Interviewer: A tyrosine on a short helix marks this site on an FHA domain protein from Sorangium.

The target sequence, possibly a single domain, is: MRGRDATAKVPPWTVRGAGSAYTRRIVEDSGDIIELARVMPRDRFVRQVTNLLLVVSEAGPDNQQIAFRTVAASPAAHRKPPPPPGPASEVFQLVKAKGNPYLDQISVGRTRNCDVVLRHPSVSKLHAHFRRNEQGQLVLIDNGSQNGTRVNGKLLSESEPQEVSVGDVIQFGRLTTSLLDAAALFDLVREQARLARDQANR

The starting minibinder, 79 residues long, is: MTAREFEEKHEEELEKLVKGEDTEEEQQEFFREVFNSDFDDDDREEMSDMFTVMAVEARKNGNYDFAKKLAEKAKKLAQ

The predicted pose of the binder on its target:
Amino acid sequence: MRGRDATAKVPPWTVRGAGSAYTRRIVEDSGDIIELARVMPRDRFVRQVTNLLLVVSEAGPDNQQIAFRTVAASPAAHRKPPPPPGPASEVFQLVKAKGNPYLDQISVGRTRNCDVVLRHPSVSKLHAHFRRNEQGQLVLIDNGSQNGTRVNGKLLSESEPQEVSVGDVIQFGRLTTSLLDAAALFDLVREQARLARDQANR
Amino acid sequence: MTAREFEEKHEEELEKLVKGEDTEEEQQEFFREVFNSDFDDDDREEMSDMFTVMAVEARKNGNYDFAKKLAEKAKKLAQ
Repeated sequence: MRGRDATAKVPPWTVRGAGSAYTRRIVEDSGDIIELARVMPRDRFVRQVTNLLLVVSEAGPDNQQIAFRTVAASPAAHRKPPPPPGPASEVFQLVKAKGNPYLDQISVGRTRNCDVVLRHPSVSKLHAHFRRNEQGQLVLIDNGSQNGTRVNGKLLSESEPQEVSVGDVIQFGRLTTSLLDAAALFDLVREQARLARDQANR
Repeated sequence: MTAREFEEKHEEELEKLVKGEDTEEEQQEFFREVFNSDFDDDDREEMSDMFTVMAVEARKNGNYDFAKKLAEKAKKLAQ
């Protein structure tokens, strides 16, 4: 009996606060969380956006990852690849999609049956997944993806859990994302707005 | 009135209005009810947040007049 209790039935991803079902649907669908960050006070935004986020990054001038290096490797051609997500507008919540199995995991991949759907040709169908270990730490696991998963540049070993934290840069194949919480996203959005305003005033 | 009570009462109307699928008559009726609604002090912040989220979604969907009125009501509720 004790060995079986390790399968914990508490799904941390499905805990719902009180509130509007419609509002929750809008926020969880990652409608326009970036615009919400622009118009809400910080404390209220953080109250509305409670899940961790994957933000598809495009290199900004201050991000220092300008290195379109390069190199290389083009992915295999696809007959009709999905378009890549728009770089500045793509925010995904780490939340279990309604009806998807394995409540203790958040799947990441190119296909629509993943919890986080990254429509990029270099992303495998079931590329990786997040879960929490027994200490409650968030871990990322590569599922044997074709093009690999990197955390802060380090290629993950297949099936071995890698601890991840807010601020980490995660590449799924060649698609670069940042793992953020609401506060980090808010601060990023407001700093970008400040910099854009300063450039316009020159 | 609480945010949950408001949502339950208006669920179908809210989806149509936010998506811009409403008629002008439905929009006018909804705005009259919103402007006449009185919310307890304890619920004003929650309703302000709700209307802000709705305004952002309505603007994304092209319903600019609806979004503007919601944003104005949300601002008044936040005072």

How do they meet?

Designer: Every structure and outcome here is computed, and none of these binders has been made or assayed. That tyrosine, the target's Tyr22, meets Glu7 and Glu15 of the binder's first helix. The binder's third helix lays Val53 and Val56 across a largely hydrophobic patch, while its Glu45 and Asp49 face the target's Arg44 and Arg47.

Interviewer: The first trial puts arginine in place of Val56, which rests against the target's Asp32, Glu35 and Leu36. What happens?

Designer: It ranks far worse, and no reliable complex emerges. Despite the acids nearby, arginine is probably too bulky for this spot.

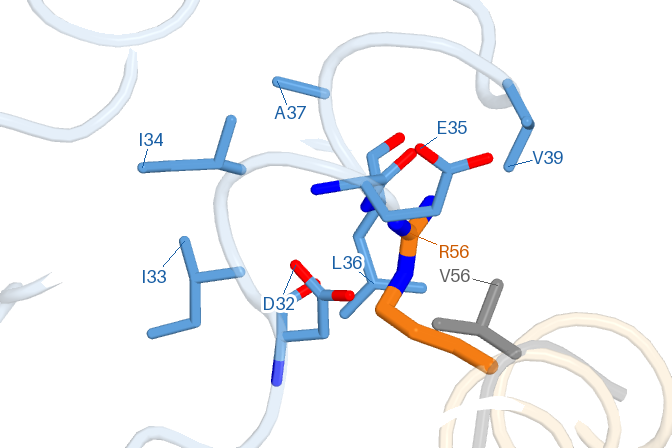
Arginine in place of Val56, overlaid on the earlier pose near target Asp32, Glu35 and Leu36, with the old side chain gray, the new orange and the target blue. Here and below, any dashes link polar atoms that lie close in one sampled model; the discussion ignores those that don't recur across predictions.

Interviewer: What about aspartate in place of Glu57, with alanine in place of Lys60? The glutamate lies against target Ile26, and the lysine grazes target Gly31 and Asp32.

Designer: Together they are expected to hurt. Asp57 keeps the Ile26 contact and hydrogen-bonds to target Tyr22, but Ala60 has no steady partner, and the binder's Glu45 loses its salt bridge to target Arg44. Neither mutation can be blamed alone.

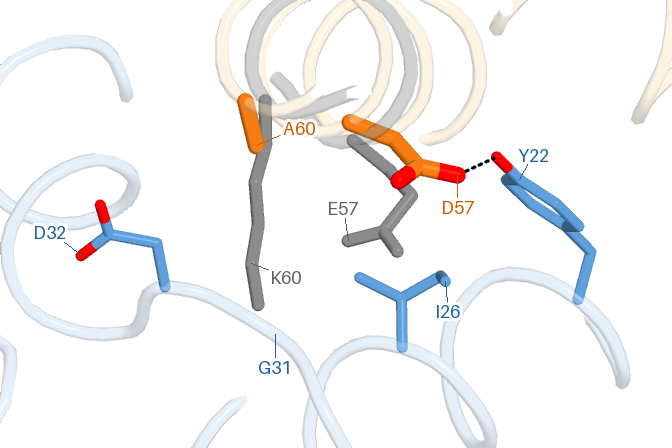
Aspartate in place of Glu57 and alanine in place of Lys60, near target Tyr22, Ile26, Gly31 and Asp32.

Interviewer: And leucine in place of Val18, which just brushes target Tyr22?

Designer: That is predicted to be neutral, so the starting design remains the incumbent. Leucine reaches the target's Tyr22 and Ile26, but the added packing apparently buys nothing.

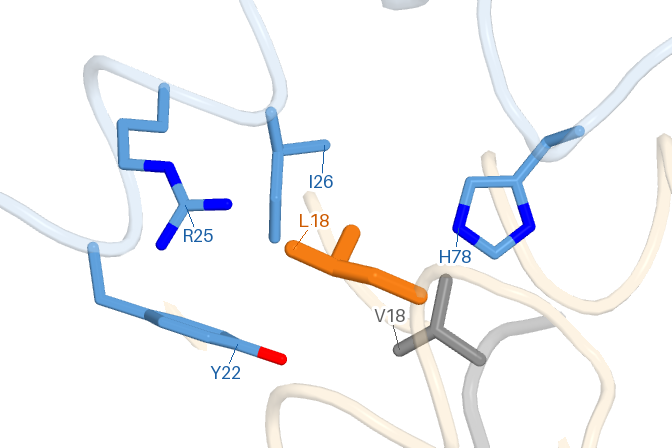
Leucine in place of Val18 near target Tyr22, Arg25 and Ile26, with the old binder overlaid on the new pose.

Interviewer: Next comes tyrosine in place of Phe35, which has no lasting target contact, with asparagine in place of Glu57, the neighbor of target Ile26.

Designer: The pair ranks better and is carried forward. Asn57 stays against Ile26 and adds a hydrogen bond to target Ser30, while the binder's Asp49 gains one to target Gln48. Those bonds may explain the gain, though Tyr35, still off the interface, could contribute.

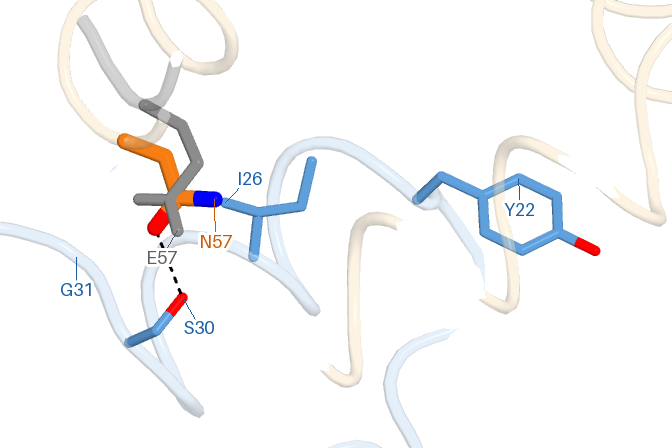
Asparagine in place of Glu57, near target Ile26 and Ser30.

Interviewer: Met54 of the binder only skims target Ile26. How does aspartate fare in its place?

Designer: It is predicted to be strongly deleterious, leaving the binder's placement uncertain. A charge is probably costly beside that hydrophobic surface, and methionine may also support the binder's fold.

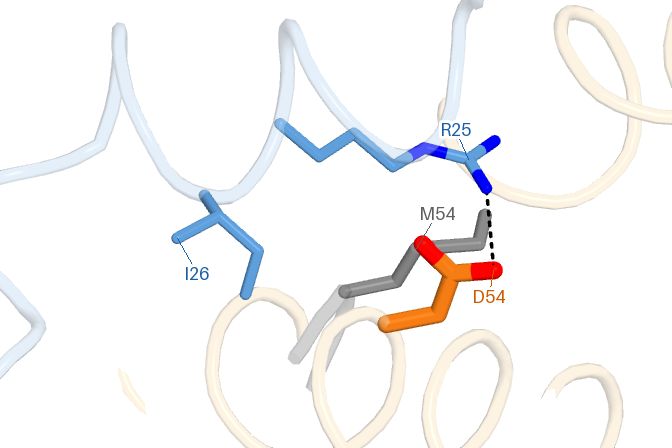
Aspartate in place of Met54, near target Arg25 and Ile26.

Interviewer: Then histidine in place of Asp49? The aspartate touches target Met40, forms salt bridges with Arg44 and Arg47, and hydrogen-bonds to Gln48.

Designer: The variant is predicted to bind far worse, with no dependable docking. A bulky, mostly neutral ring presumably cannot replace a carboxylate beside two arginines.

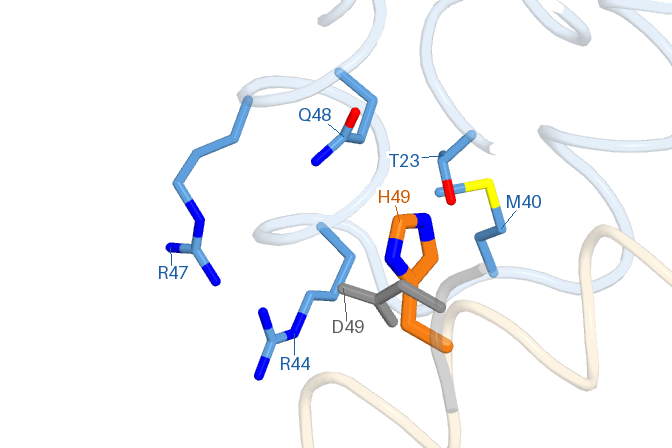
Histidine in place of Asp49, near target Met40, Arg44, Arg47 and Gln48.

Interviewer: What of serine in place of Glu15, which leans on and hydrogen-bonds to target Tyr22 and pairs with target Arg25?

Designer: It ranks worse. Serine hardly reaches the tyrosine, the salt bridge disappears, and the binder's Asn57 loses its bond to target Ser30. A short, uncharged side chain seems to offer too little here.

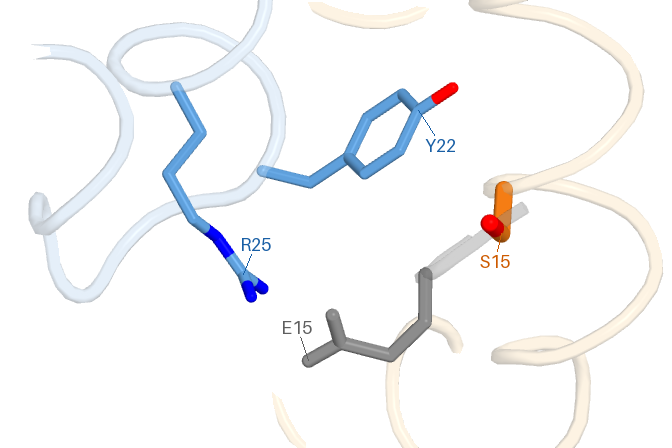
Serine in place of Glu15, near target Tyr22 and Arg25.

Interviewer: In the incumbent, Val18 now sits against the target's Tyr22 and Arg25. Suppose alanine takes its place.

Designer: That is expected to help, and it joins the incumbent. Ala18 scarcely meets the tyrosine, and the binder's Glu15 largely lets go of both target residues. However, binder Glu7 regains a hydrogen bond to the tyrosine's backbone, and binder Glu46 bonds to target Thr23 and Gln48. The smaller side chain may let the binder settle differently.

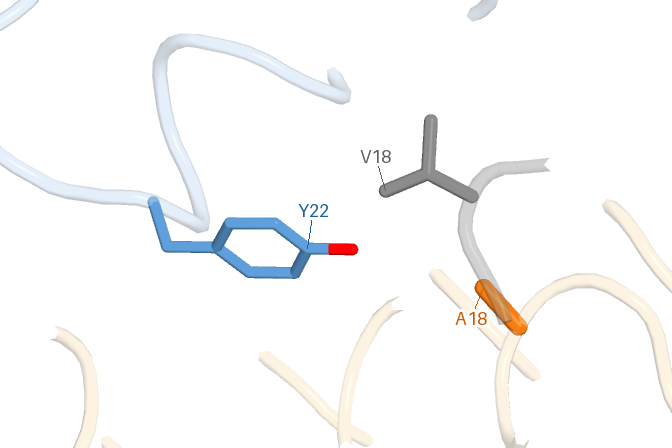
Alanine in place of Val18 beside target Tyr22, with the old binder overlaid on the new pose.

Interviewer: How about aspartate in place of Glu15, now only in glancing contact with target Tyr22?

Designer: This mutation is predicted to be beneficial and is kept. Asp15 hydrogen-bonds to the tyrosine through both backbone and side chain. The binder's Met54 also meets that ring, and its Glu11 pairs with target Arg25. The shorter acid seems to suit the adjusted fit.

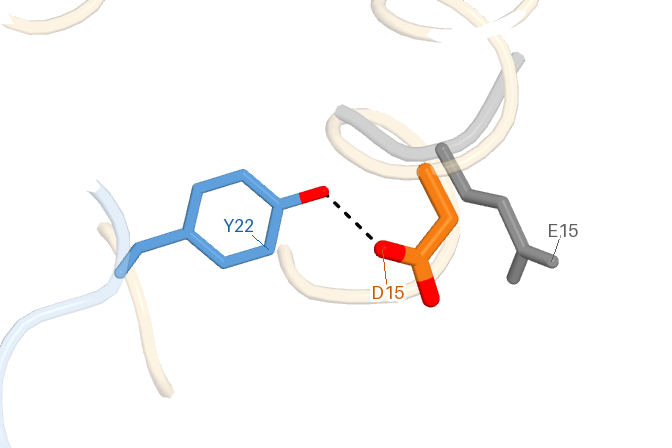
Aspartate in place of Glu15, beside target Tyr22.

Interviewer: Now glutamate in place of Asp49, with methionine in place of Asn57. The aspartate engages target Met40, Arg44, Arg47 and Gln48, and the asparagine bonds to target Ser30.

Designer: This ranks far worse, without a trustworthy bound structure. Glutamate may carry its charge too far out, and methionine lacks the amide that bonded to serine, but the trial cannot separate those effects.

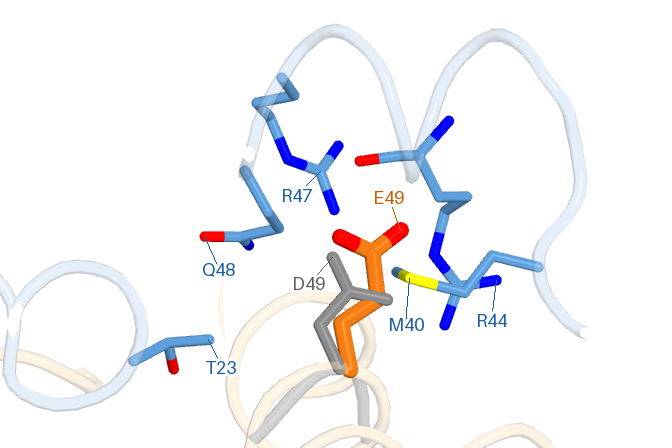
Glutamate in place of Asp49, overlaid on the earlier pose near target Arg44, Arg47 and Gln48.

Interviewer: And serine alone in place of Asp49, amid those same target partners?

Designer: Predicted binding is worse. Serine still touches target Arg44 but makes neither salt bridge, nor the bond to Gln48. The binder's Asp42 picks up both arginines, apparently without making up the loss.

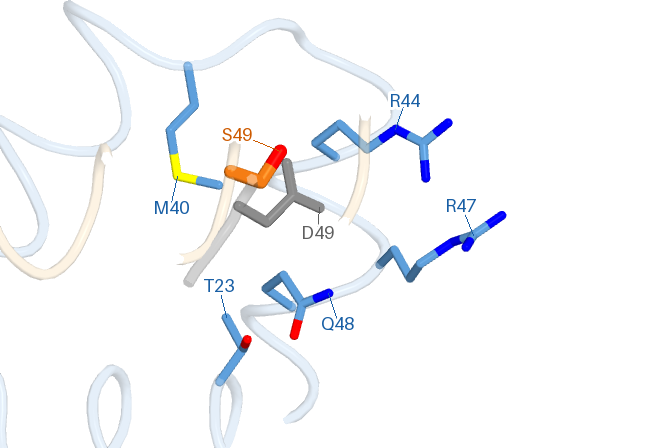
Serine in place of Asp49, near target Met40, Arg44, Arg47 and Gln48.

Interviewer: The binder's Glu45 lies along target Arg44 and pairs with Arg47. What about phenylalanine in its place, plus glutamate in place of Asp49, which shares those arginines?

Designer: The combination is expected to hurt badly, and no convincing complex forms. Removing one acid and lengthening another probably disrupts the charge pairing. Both variants with Glu49 fare poorly, though neither isolates it.

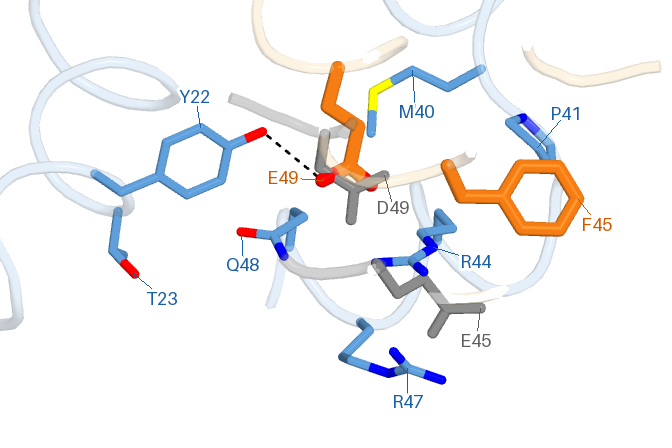
Phenylalanine in place of Glu45 and glutamate in place of Asp49, near target Arg44 and Arg47.

Interviewer: Consider asparagine in place of Met50, which nestles against target Tyr22.

Designer: It is predicted to be highly deleterious, and the binding geometry becomes unclear. A shorter, polar side chain likely deprives the ring of a hydrophobic surface.

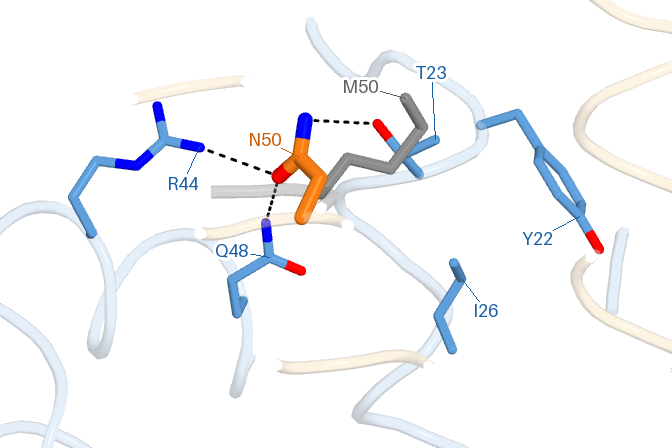
Asparagine in place of Met50, near target Tyr22, Thr23 and Ile26.

Interviewer: The binder's Leu14 also flanks target Tyr22. What does phenylalanine do in its place?

Designer: It ranks far worse, with no well-defined docking. Phenylalanine is hydrophobic too, so shape is the likely trouble: its ring may crowd the tyrosine or the binder's own helices.

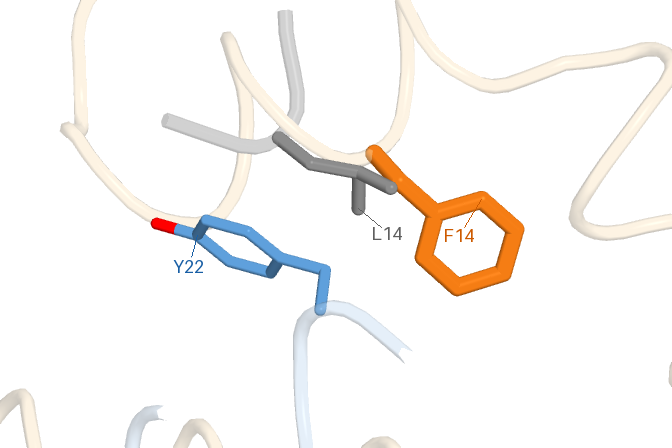
Phenylalanine in place of Leu14, beside target Tyr22.

Interviewer: And glutamine in place of Asn57, the hydrogen-bond partner of target Ser30?

Designer: That variant is predicted to bind far worse. Glutamine loses the bond and merely grazes target Ile26. Farther away, the binder's Asp15 and Glu11 lose their bonds to target Tyr22 and Arg25, suggesting that one extra methylene shifts the interface.

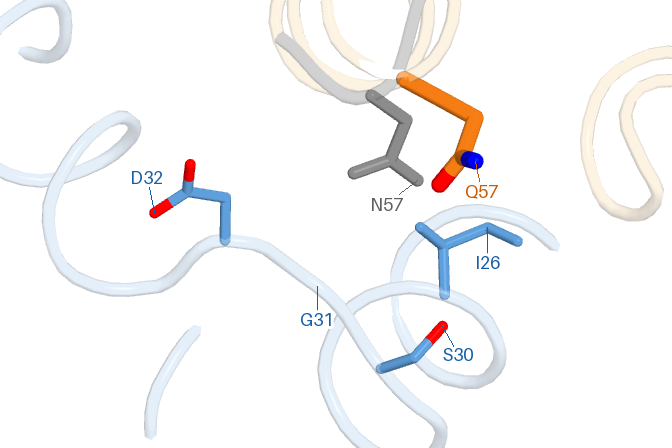
Glutamine in place of Asn57, near target Ile26 and Ser30.

Interviewer: Which design comes out best overall?

Designer: The one with aspartate in place of Glu15, alanine in place of Val18, tyrosine in place of Phe35 and asparagine in place of Glu57. It ranks far better than the start, and its interface is predicted with confidence.

Its sequence is: MTAREFEEKHEEELDKLAKGEDTEEEQQEFFREVYNSDFDDDDREEMSDMFTVMAVNARKNGNYDFAKKLAEKAKKLAQ

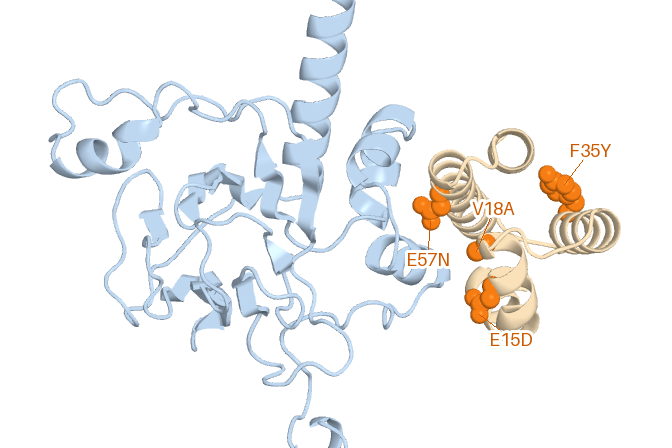
The final complex, with the target pale blue, the binder pale orange and side chains that differ from the start as orange spheres.

Interviewer: So what does this target want from a binder?

Designer: Around target Tyr22, the predictions favor flexible hydrophobic side chains, the binder's Leu14, Met50 and Met54, edged by hydrogen bonds from Glu7 and Asp15. A small alanine suits binder position 18, and Glu11 pairs with target Arg25.

At the target's Arg44, Arg47 and Gln48, they favor acids, above all the binder's Asp49, supported by Glu45 and Glu46. Farther along that helix, Val53 and Val56 cover the patch around target Leu36, and Asn57 offers a short amide to target Ser30.

They disfavor arginine at binder position 56, polar replacements for the two methionines, phenylalanine at 14, serine at 15, replacing Asp49, and lengthening Asn57. Side-chain length appears to matter alongside chemistry, and extra contact alone does not ensure better predicted binding.